Q: The most distinctive feature of this site is a glutamate of the target, set beside a histidine in the His-Glu-X-X-His motif that marks zinc metallopeptidases. The target is an M48 family metallopeptidase from Lachnospiraceae, and the binder is a three-helix miniprotein of 67 residues. These are the two chains.
Target sequence: MCRGGRRKPLRTVRKKEDPQRKQNRELARQRITRRVEYFAPLVGVTYNRIFIKEQKTRWGSCSSLGNLNFNWKLILLNEELLDYVVVHELAHRKQMNHSPTFWAEVERVLPDYRERRRRLKECRV
Starting binder: QIHLSPKMQRLLMFDYFDVLEGGGQDEPEDEFSKAIRKFGEEFKKKNPEKYEKYKKEYEEFYAQEHQ

Predicted complex (target, then binder):
Amino acid sequence: MCRGGRRKPLRTVRKKEDPQRKQNRELARQRITRRVEYFAPLVGVTYNRIFIKEQKTRWGSCSSLGNLNFNWKLILLNEELLDYVVVHELAHRKQMNHSPTFWAEVERVLPDYRERRRRLKECRV
Amino acid sequence: QIHLSPKMQRLLMFDYFDVLEGGGQDEPEDEFSKAIRKFGEEFKKKNPEKYEKYKKEYEEFYAQEHQ
């Protein structure tokens, strides 16, 4: 959720899998998978599996084996920000760093990535 | 353990820190995550100086992602 707005409370914590938590995870998987499938060929990479997590400090990550991890809260963000995170993690399949070459790959797919990244920095994980 | 290059050690330790970061997972931990967790815990025990180096690099990597 972005800094200019408060987090929407999805908090009804239960002892077992909360139906609302399950719905959020399943929705996030569906939406994020669709965007990964759309962008993977545009970035020009393959990947192994998509994991939906509740990460504490970040929106996503890419493992050395090509597993893509995404925070379920991405579905609470503007779609352009979700797309930026998807492209960012896919680009790590080409460059496991944040070098100018990495950013060139991101920019090739999303020419306005600097603005999306700036907006994302205003959101709290 | 397979003899690993420093580059591969760093990559696997980044995977380990990713596994630690994913607290509150809604899915069962897969076999990859289980293996990487075991690897990272053994690595920490045997290589505490390299562990702290890679942990610092991981944290700096994540900080750069948000800049």
């Amino acid at each position: 959720m972005c800094r200019g707005g408060r987090r929407k409370p999805l908090r009804t914590v239960r002892k077992k899998e909360d139906p609302q938590r399950k719905q959020n995870r399943e929705l996030a998987r569906q939406r994020i998978t669709r965007r990964v499938e759309y962008f993977a060929p545009l970035v020009g990479v393959t990947y192994n599996r998509i994991f939906i997590k509740e990460q504490k400090t970040r929106w996503g990550s890419c493992s050395s084996l090509g597993n893509l991890n995404f925070n379920w809260k991405l579905i609470l963000l503007n779609e352009e920000l979700l797309d930026y995170v998807v492209v960012h993690e896919l680009a790590h399949r080409k460059q496991m760093n944040h070098s100018p070459t990495f950013w060139a790959e991101v920019e090739r797919v999303l020419p306005d990535y600097r603005e999306r990244r700036r907006r994302l920095k205003e959101c709290r994980v | 353990q397979i003899h690993l290059s420093p580059k591969m050690q760093r990559l696997l330790m980044f995977d380990y820190f990713d596994v630690l970061e994913g607290g509150g997972q809604d899915e069962p931990e897969d076999e990859f995550s289980k293996a990487i967790r075991k690897f990272g815990e053994e690595f920490k025990k045997k290589n505490p100086e390299k562990y702290e180096k890679y942990k610092k690099e991981y944290e700096e990597f994540y900080a750069q992602e948000h800049q």
In this numbering the pair is His88 and Glu89 of the target. What should a reader know before we go through the changes?

A: That every structure and every binding effect here is a computed prediction, and nothing has been measured. Each step alters the baseline, meaning the best design so far, and a change is kept only if the prediction improves.

Q: The first step puts aspartate in place of Glu65, on the binder's helix 3. Glu65 hydrogen-bonds to the target's His88 and sits close to Glu89, a like charge. What is the net effect on predicted binding?

A: No net effect to speak of, so the baseline stays as it is. Asp65 is modelled hydrogen-bonding to both His88 and His98, but it is still an acid near Glu89. Probably the shorter side chain trades one set of contacts for a similar one, as Asp15 and Asp26 of the binder each lose a contact elsewhere.

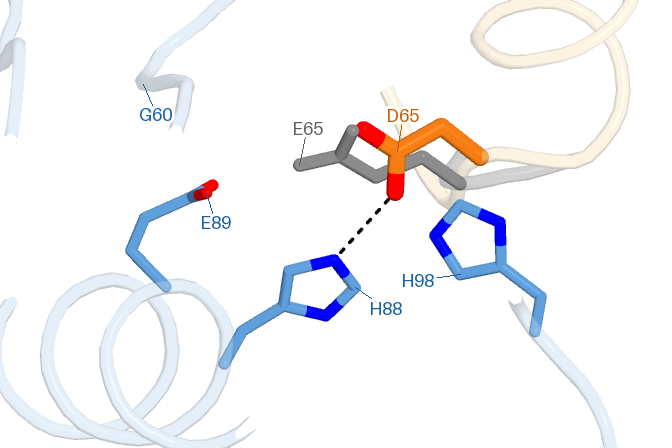
Aspartate in place of Glu65, with the old side chain gray, the new one orange and the target's His88, Glu89 and His98 among the residues in blue. In every panel, a dashed line is a polar contact in that particular model; the text goes by what most predictions agree on, which may be fewer bonds.

Q: Next, serine in place of Asp30, in the loop after helix 1, together with leucine in place of Phe32, at the start of helix 2. Asp30 lies against the target's Phe51, and Phe32 against Ser63 and Leu65. Is binding predicted to drop?

A: Yes, it is predicted to drop, and neither change is kept. The model gives no reliable placement for the new side chains, so there are no new contacts to read. Both replacements are smaller, which may leave Phe51 and Leu65 less well covered, but the two can't be separated.

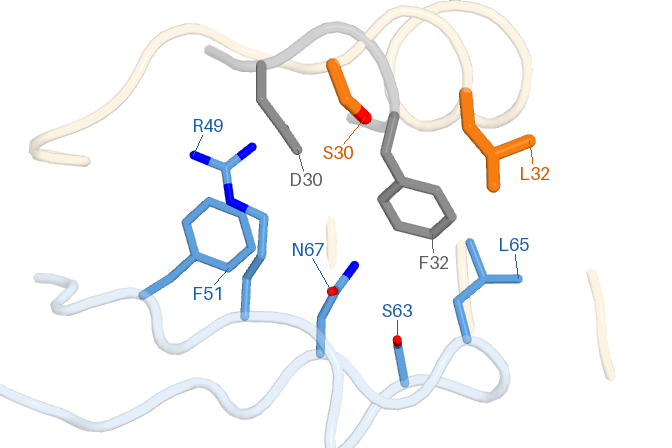
Leucine in place of Phe32 and serine in place of Asp30, near the target's Phe51, Ser63 and Leu65.

Q: Now three changes: threonine in place of Asp18 on helix 1, tyrosine in place of Phe32, and aspartate in place of Gln67 at the tail. Asp18 hydrogen-bonds to the target's Ser61, Phe32 covers Ser63 and Leu65, and the backbone of Gln67 hydrogen-bonds to Lys121. Tighter or looser, by prediction?

A: Looser, so the baseline stands. Again the model doesn't settle on a dependable pose. One possible factor is the loss of Asp18's negative charge, though the step can't show which change matters.

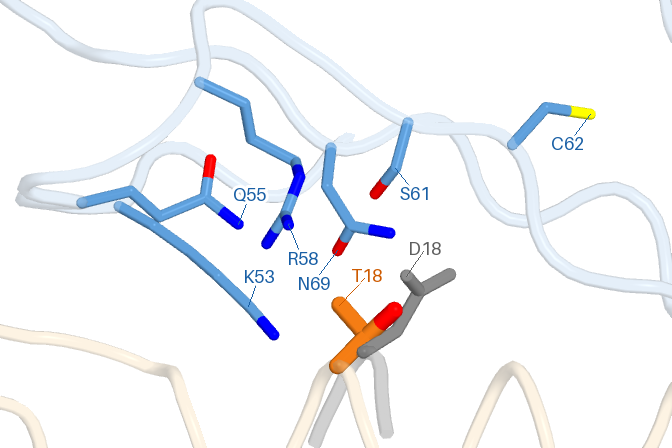
Threonine in place of Asp18, near the target's Arg58, Ser61 and Asn69.

Q: Three neighbours on helix 3 change together: glutamate in place of Gln64, serine in place of Glu65, tyrosine in place of His66. Gln64 offers only a backbone hydrogen bond to the target's Arg117, Glu65 bonds to His88 beside Glu89, and His66 just grazes Thr57, Arg58, Trp59 and Lys121. How would this alter the predicted engagement?

A: It strengthens engagement, and all three join the baseline. Tyr66 now lies against Arg58, Trp59, Gly60, Val85, His88 and Leu120 and hydrogen-bonds to Glu89. Ser65 bonds to both His88 and His98, while Glu64 keeps the backbone bond and adds a side-chain bond to His98. The larger aromatic ring plausibly helps by covering more surface, but the three share the credit.

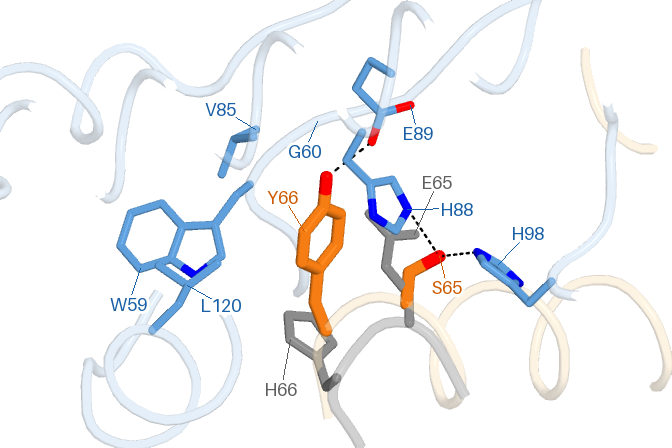
Tyrosine in place of His66 and serine in place of Glu65, beside the target's Trp59, Val85, His88, Glu89 and Leu120.

Q: On the updated baseline, glutamate replaces Asp15, leucine replaces Glu21, and leucine replaces Phe61. Asp15, on helix 1, hydrogen-bonds to the target's Ser64 and its backbone. Glu21, at the end of that helix, pairs with Arg58 and bonds to Thr57. Phe61, on helix 3, rests on His92, Met96, Asn97 and His98. What is the net effect on predicted binding?

A: A large net loss, and none of the three is kept. No trustworthy pose emerges. Leucine can't form Glu21's salt bridge with Arg58, which may be part of the cost, but the changes are not isolated.

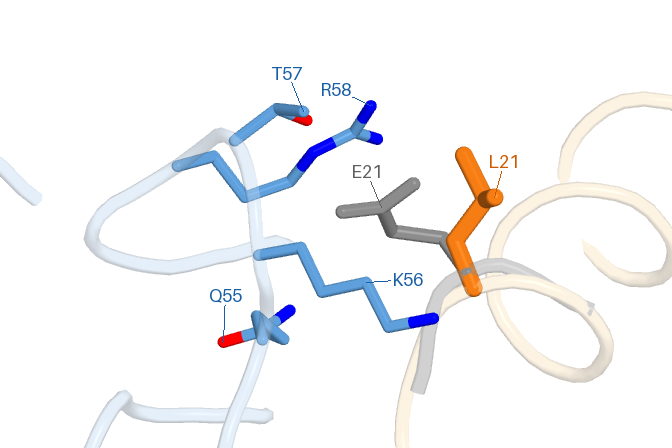
Leucine in place of Glu21, laid onto the earlier design's pose, near the target's Lys56, Thr57 and Arg58.

Q: A single change follows: glutamate in place of Ser65, which hydrogen-bonds to the target's His88 and His98. Is binding predicted to drop?

A: Yes, it is predicted to drop, and serine stays. Glu65 only rests against His98, and both histidine hydrogen bonds are gone. Their loss is the likely reason. A new salt bridge between the binder's Asp30 and the target's Arg49 doesn't make up for it.

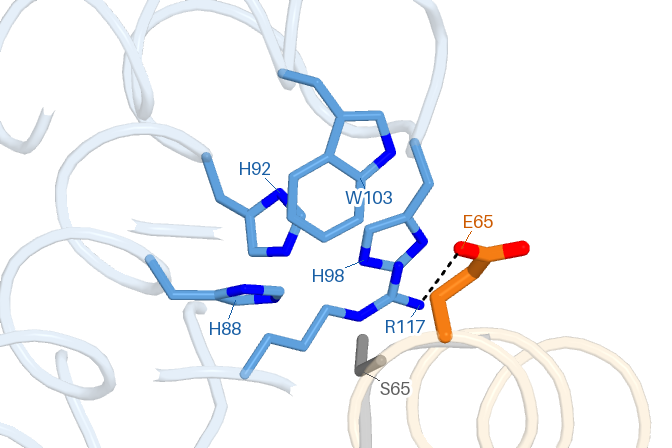
Glutamate in place of Ser65, near the target's His88, His92 and His98.

Q: Then tyrosine in place of Glu27, in the loop, with valine in place of Phe61 and tryptophan in place of Tyr62, on helix 3. Glu27 pairs with the target's Arg25, Phe61 covers His92 and Met96 to His98, and Tyr62 lies on Arg58 and Ser61. Tighter or looser, by prediction?

A: Much looser, and the baseline is unchanged. The model offers no firm pose. Tyrosine lacks the negative charge Glu27 holds toward Arg25, and that may contribute, though the blame can't be divided.

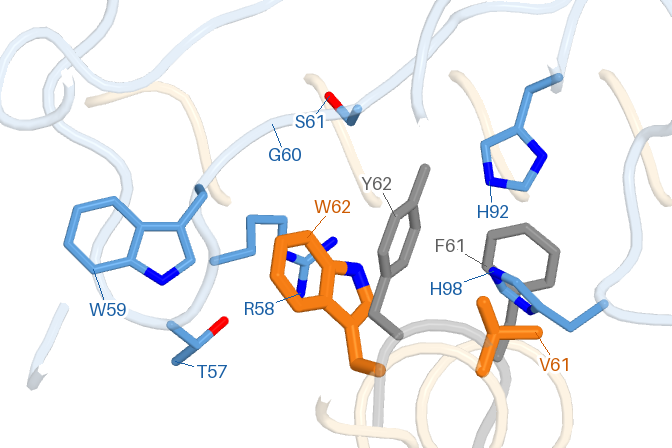
Tryptophan in place of Tyr62 and valine in place of Phe61, laid onto the earlier design's pose, near the target's Arg58, Ser61, His92 and His98.

Q: Methionine now replaces Tyr62 alone, where the tyrosine touches the target's Arg58 and Ser61. How would that change the predicted engagement?

A: It strengthens engagement, and Met62 joins the baseline. The contacts don't clearly explain why. Met62 keeps Arg58 but gives up Ser61, and Glu21 loses its bonds to the target's backbone. In return, the binder's Leu11 reaches Met96 and the backbone of Gln67 bonds to Arg117. Perhaps the slimmer, flexible methionine lets its surroundings settle better.

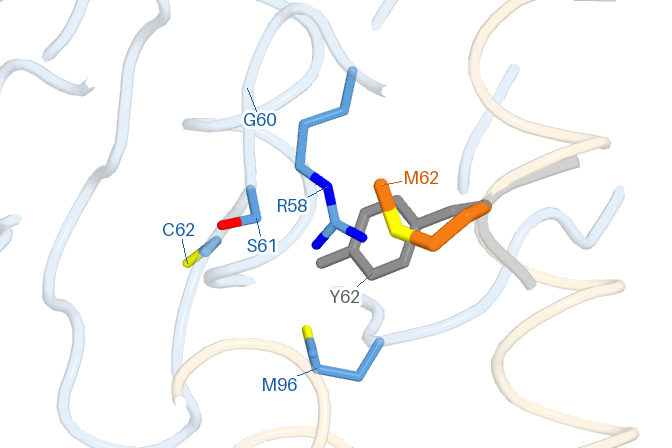
Methionine in place of Tyr62, near the target's Arg58, Ser61 and Met96.

Q: Another single change: isoleucine in place of Asp26, the loop acid that forms a salt bridge with the target's Arg25. What is the net effect on predicted binding?

A: A net loss, so Asp26 stays. Ile26 still rests against Arg25, but it has no charge to pair with it. The missing salt bridge is the likely cause.

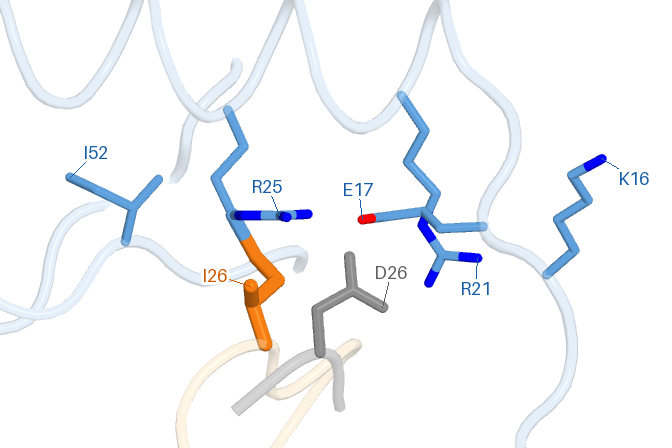
Isoleucine in place of Asp26, among the target's Arg21, Arg25 and Ile52.

Q: In the same loop, glutamate replaces Gly24 and alanine replaces Gln25. Gly24 only brushes the target's Lys53, and Gln25 only brushes Arg21. Is binding predicted to drop?

A: No, it is predicted to rise, and both changes are carried forward. Glu24 forms a salt bridge with Arg21 and a backbone-to-backbone hydrogen bond with Glu54, despite the like charge there. Ala25 rests on Lys53, and Asp26 gains a salt bridge with Arg29 and hydrogen bonds to the backbone of Ile52. Added negative charge facing arginines is a reasonable explanation, though the pair isn't separated.

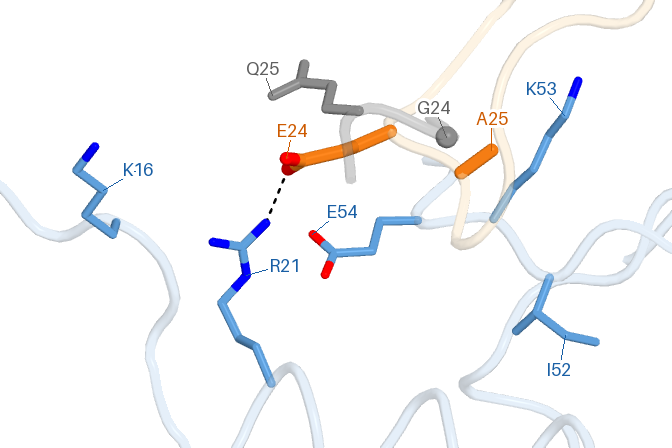
Glutamate in place of Gly24 and alanine in place of Gln25, near the target's Arg21, Lys53 and Glu54.

Q: Next come alanine in place of Arg10, aspartate in place of Glu21 and leucine in place of Phe61. Arg10, on helix 1, grazes the target's Met96. Glu21 bonds to Thr57 and pairs with Arg58, and Phe61 rests on His92, Met96, Asn97 and His98. Tighter or looser, by prediction?

A: Much looser, and nothing is kept. There is no dependable pose to inspect. Aspartate keeps the charge of Glu21 but is shorter, so it may not reach Arg58 as well. Leucine for Phe61 could matter just as much.

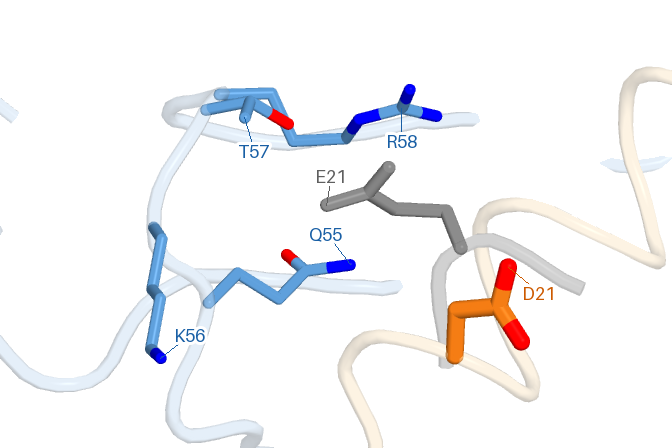
Aspartate in place of Glu21, laid onto the earlier design's pose, near the target's Thr57 and Arg58.

Q: Three positions with no steady target contact change next: glutamate in place of Met8 on helix 1, asparagine in place of Glu42 on helix 2, and leucine in place of Lys50 on helix 3. How would they alter the predicted engagement?

A: They strengthen engagement, and all three enter the baseline. None of the new side chains touches the target either. The only listed gain is Glu21 resting against Thr57, which hardly explains the result. An effect on the binder's own fold is possible, but the contacts can't show it.

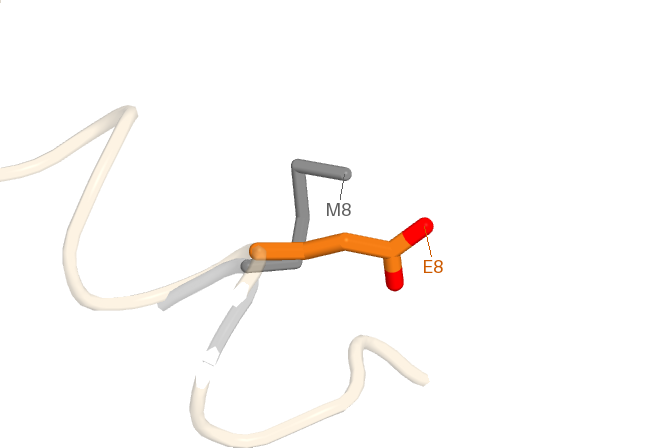
Glutamate in place of Met8, with no target residue close enough to be drawn.

Q: Isoleucine now replaces Leu11 on helix 1, and valine replaces Asp30 in the loop. Leu11 rests on the target's Met96, while Asp30 lies against Phe51 and hydrogen-bonds to Asn67. What is the net effect on predicted binding?

A: A large net loss, so both originals stay. The pose is too uncertain to read. Valine can't replace Asp30's hydrogen bond to Asn67, a plausible part of the cost, but the share due to Leu11 is unknown.

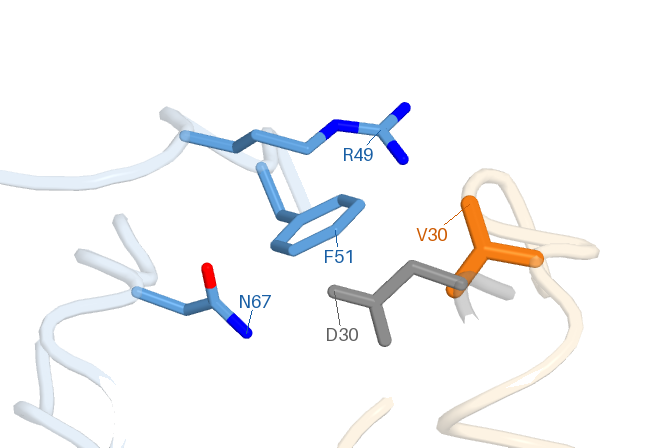
Valine in place of Asp30, near the target's Arg49, Phe51 and Asn67.

Q: One change alone: alanine in place of Asp15, which hydrogen-bonds to the target's Ser64, both side chain and backbone, and rests on Ser63. Is binding predicted to drop?

A: Yes, it is predicted to drop, and by a lot. Asp15 stays. No reliable new pose appears, but alanine's side chain can't hydrogen-bond at all, which likely accounts for the loss. Here the effect belongs to this one position.

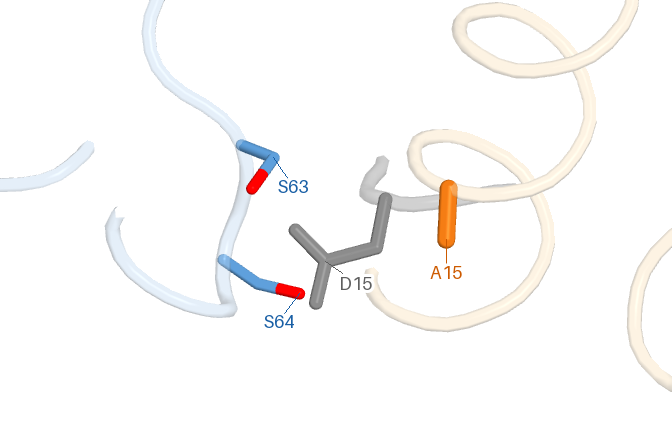
Alanine in place of Asp15, beside the target's Ser63 and Ser64.

Q: Then serine in place of Asp18, asparagine in place of Phe61 and leucine in place of Ser65. Asp18 pairs with the target's Arg58 and bonds to Ser61 and Asn69. Phe61 covers His92 and Met96 to His98, and Ser65 bonds to His88 and His98. Tighter or looser, by prediction?

A: Much looser, and the baseline holds. The model finds no secure pose. The changes swap polarity the wrong way round for these contacts, with a polar group where Phe61 was and a greasy one where Ser65 was. That is a likely but unproven reason.

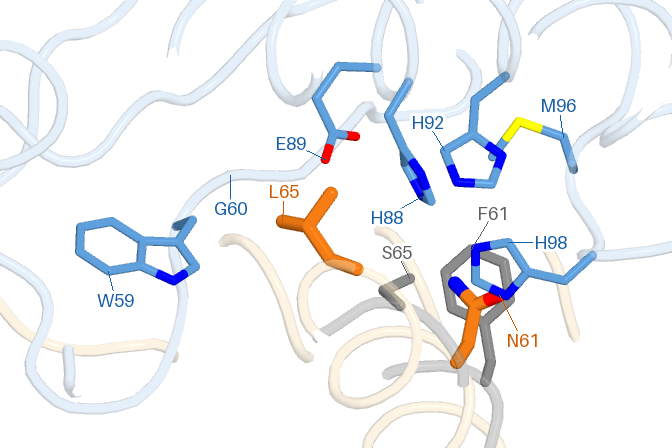
Leucine in place of Ser65 and asparagine in place of Phe61, near the target's His88, His92, Met96 and His98.

Q: Histidine replaces Asp15, asparagine replaces Gly22 and valine replaces Asp26. Asp15 holds the target's Ser64, the backbone of Gly22 bonds to Gln55, and Asp26 pairs with Arg29 and bonds to the backbone of Ile52. How would this change the predicted engagement?

A: It weakens engagement severely, and none is kept. No firm pose results. Two acids disappear at once, so lost charge and hydrogen bonding probably contribute. The part played by Gly22 remains open.

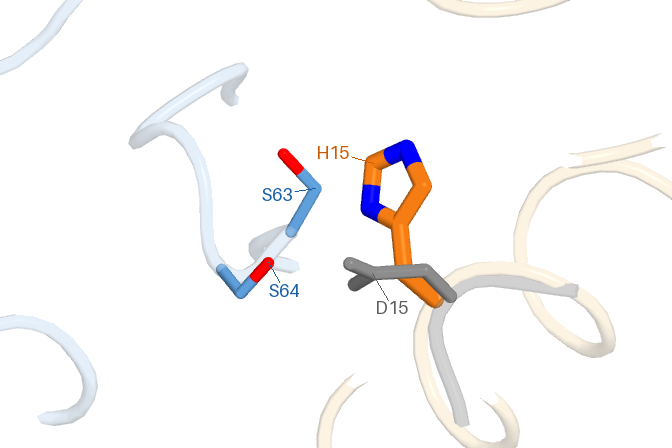
Histidine in place of Asp15, laid onto the earlier design's pose, beside the target's Ser63 and Ser64.

Q: Back in the loop, glutamine replaces Ala25, alanine replaces Asp26 and lysine replaces Glu27. Ala25 rests on the target's Lys53, Asp26 pairs with Arg29, and Glu27 pairs with Arg29 and Arg49 while lying on Phe51. What is the net effect on predicted binding?

A: A large net loss, and the baseline is untouched. The pose can't be trusted. Lysine would place a positive charge beside arginines that Glu27 attracts, so repulsion is a likely contributor.

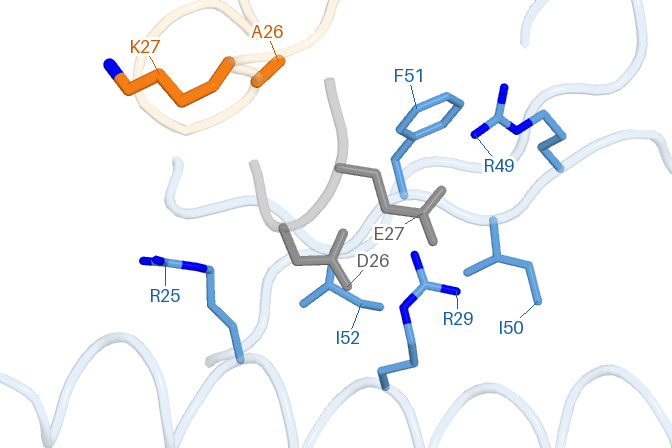
Alanine in place of Asp26 and lysine in place of Glu27, laid onto the earlier design's pose, near the target's Arg25, Arg29, Arg49 and Phe51.

Q: Asparagine replaces Glu24 and leucine replaces Glu27. Glu24 pairs with the target's Arg21 and Arg25, and Glu27 with Arg29 and Arg49. Is binding predicted to drop?

A: Yes, it is predicted to drop sharply, so both acids stay. Asn24 merely grazes Ile52 and Lys53, and Leu27 finds no steady contact. Asp26 also loses its salt bridge with Arg29. Removing two negative charges from an arginine-rich patch is the probable cause.

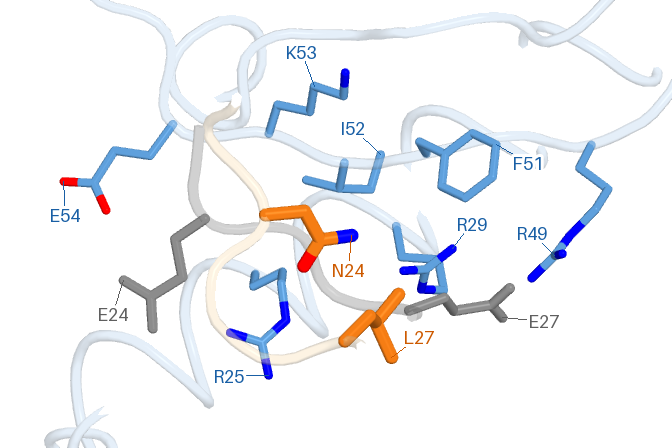
Asparagine in place of Glu24 and leucine in place of Glu27, near the target's Arg25, Arg29, Arg49 and Lys53.

Q: Finally, tryptophan replaces Glu21, histidine replaces Met62 and lysine replaces Glu64. Glu21 pairs with the target's Arg58 and bonds to Thr57, Met62 lies on Arg58, and Glu64 bonds to His98. Tighter or looser, by prediction?

A: Much looser, and nothing is carried forward. Trp21 rests on Arg58 without the salt bridge, His62 touches Arg58 and Ser61, and Lys64 loses its hydrogen bond to His98 but keeps the backbone bond to Arg117. Losing two acids probably hurts, though the three changes aren't separated.

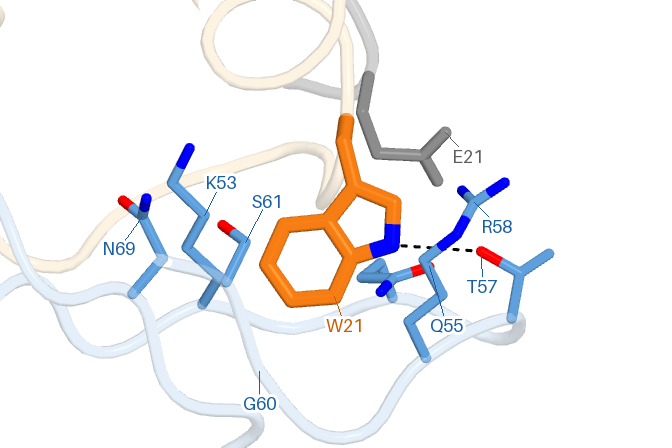
Tryptophan in place of Glu21, near the target's Thr57, Arg58 and Ser61.

Q: Which design ends up best?

A: The one carrying Glu8, Glu24, Ala25, Asn42, Leu50, Met62, Glu64, Ser65 and Tyr66. It is predicted to bind far better than the starting binder.
Final binder: QIHLSPKEQRLLMFDYFDVLEGGEADEPEDEFSKAIRKFGENFKKKNPELYEKYKKEYEEFMAESYQ

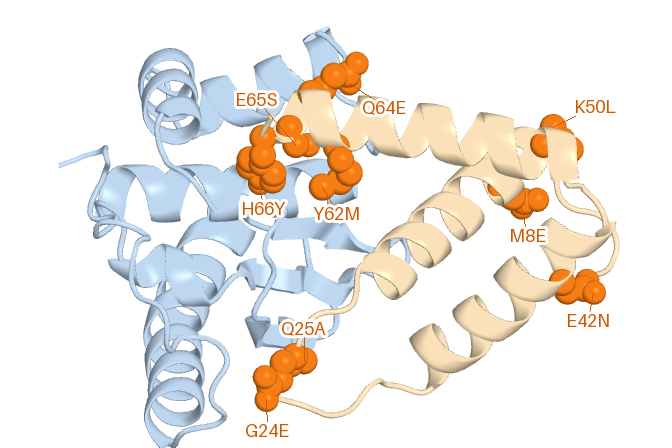
The whole final complex, with the target pale blue, the binder pale orange and the side chains that differ from the start shown as orange spheres.

Q: So what does this target want from a binder?

A: The predictions favor acids along the end of helix 1 and the loop after it, facing the target's arginines and serines. Asp15 and Asp26 have the clearest support, since replacing either one alone costs predicted binding. Asp18, Glu21, Glu24, Glu27 and Asp30 fit the same pattern, but were only replaced alongside other residues. Avoid neutral or positive side chains there. At Glu21, even the shorter acid was part of a losing set.

On helix 3, the predictions favor a large aromatic at Phe61, over His92 and Met96 to His98. Smaller or polar replacements all came in losing combinations. Keep a small hydroxyl at Ser65, where glutamate alone is worse, and a flexible, nonpolar side chain at Met62, where methionine alone beats tyrosine. Tyr66 suits the surface around Trp59, His88 and Glu89, and Glu64 suits His98, though both arrived together with Ser65. Phe32, against Leu65, also looks worth keeping, with the same doubt about shared changes.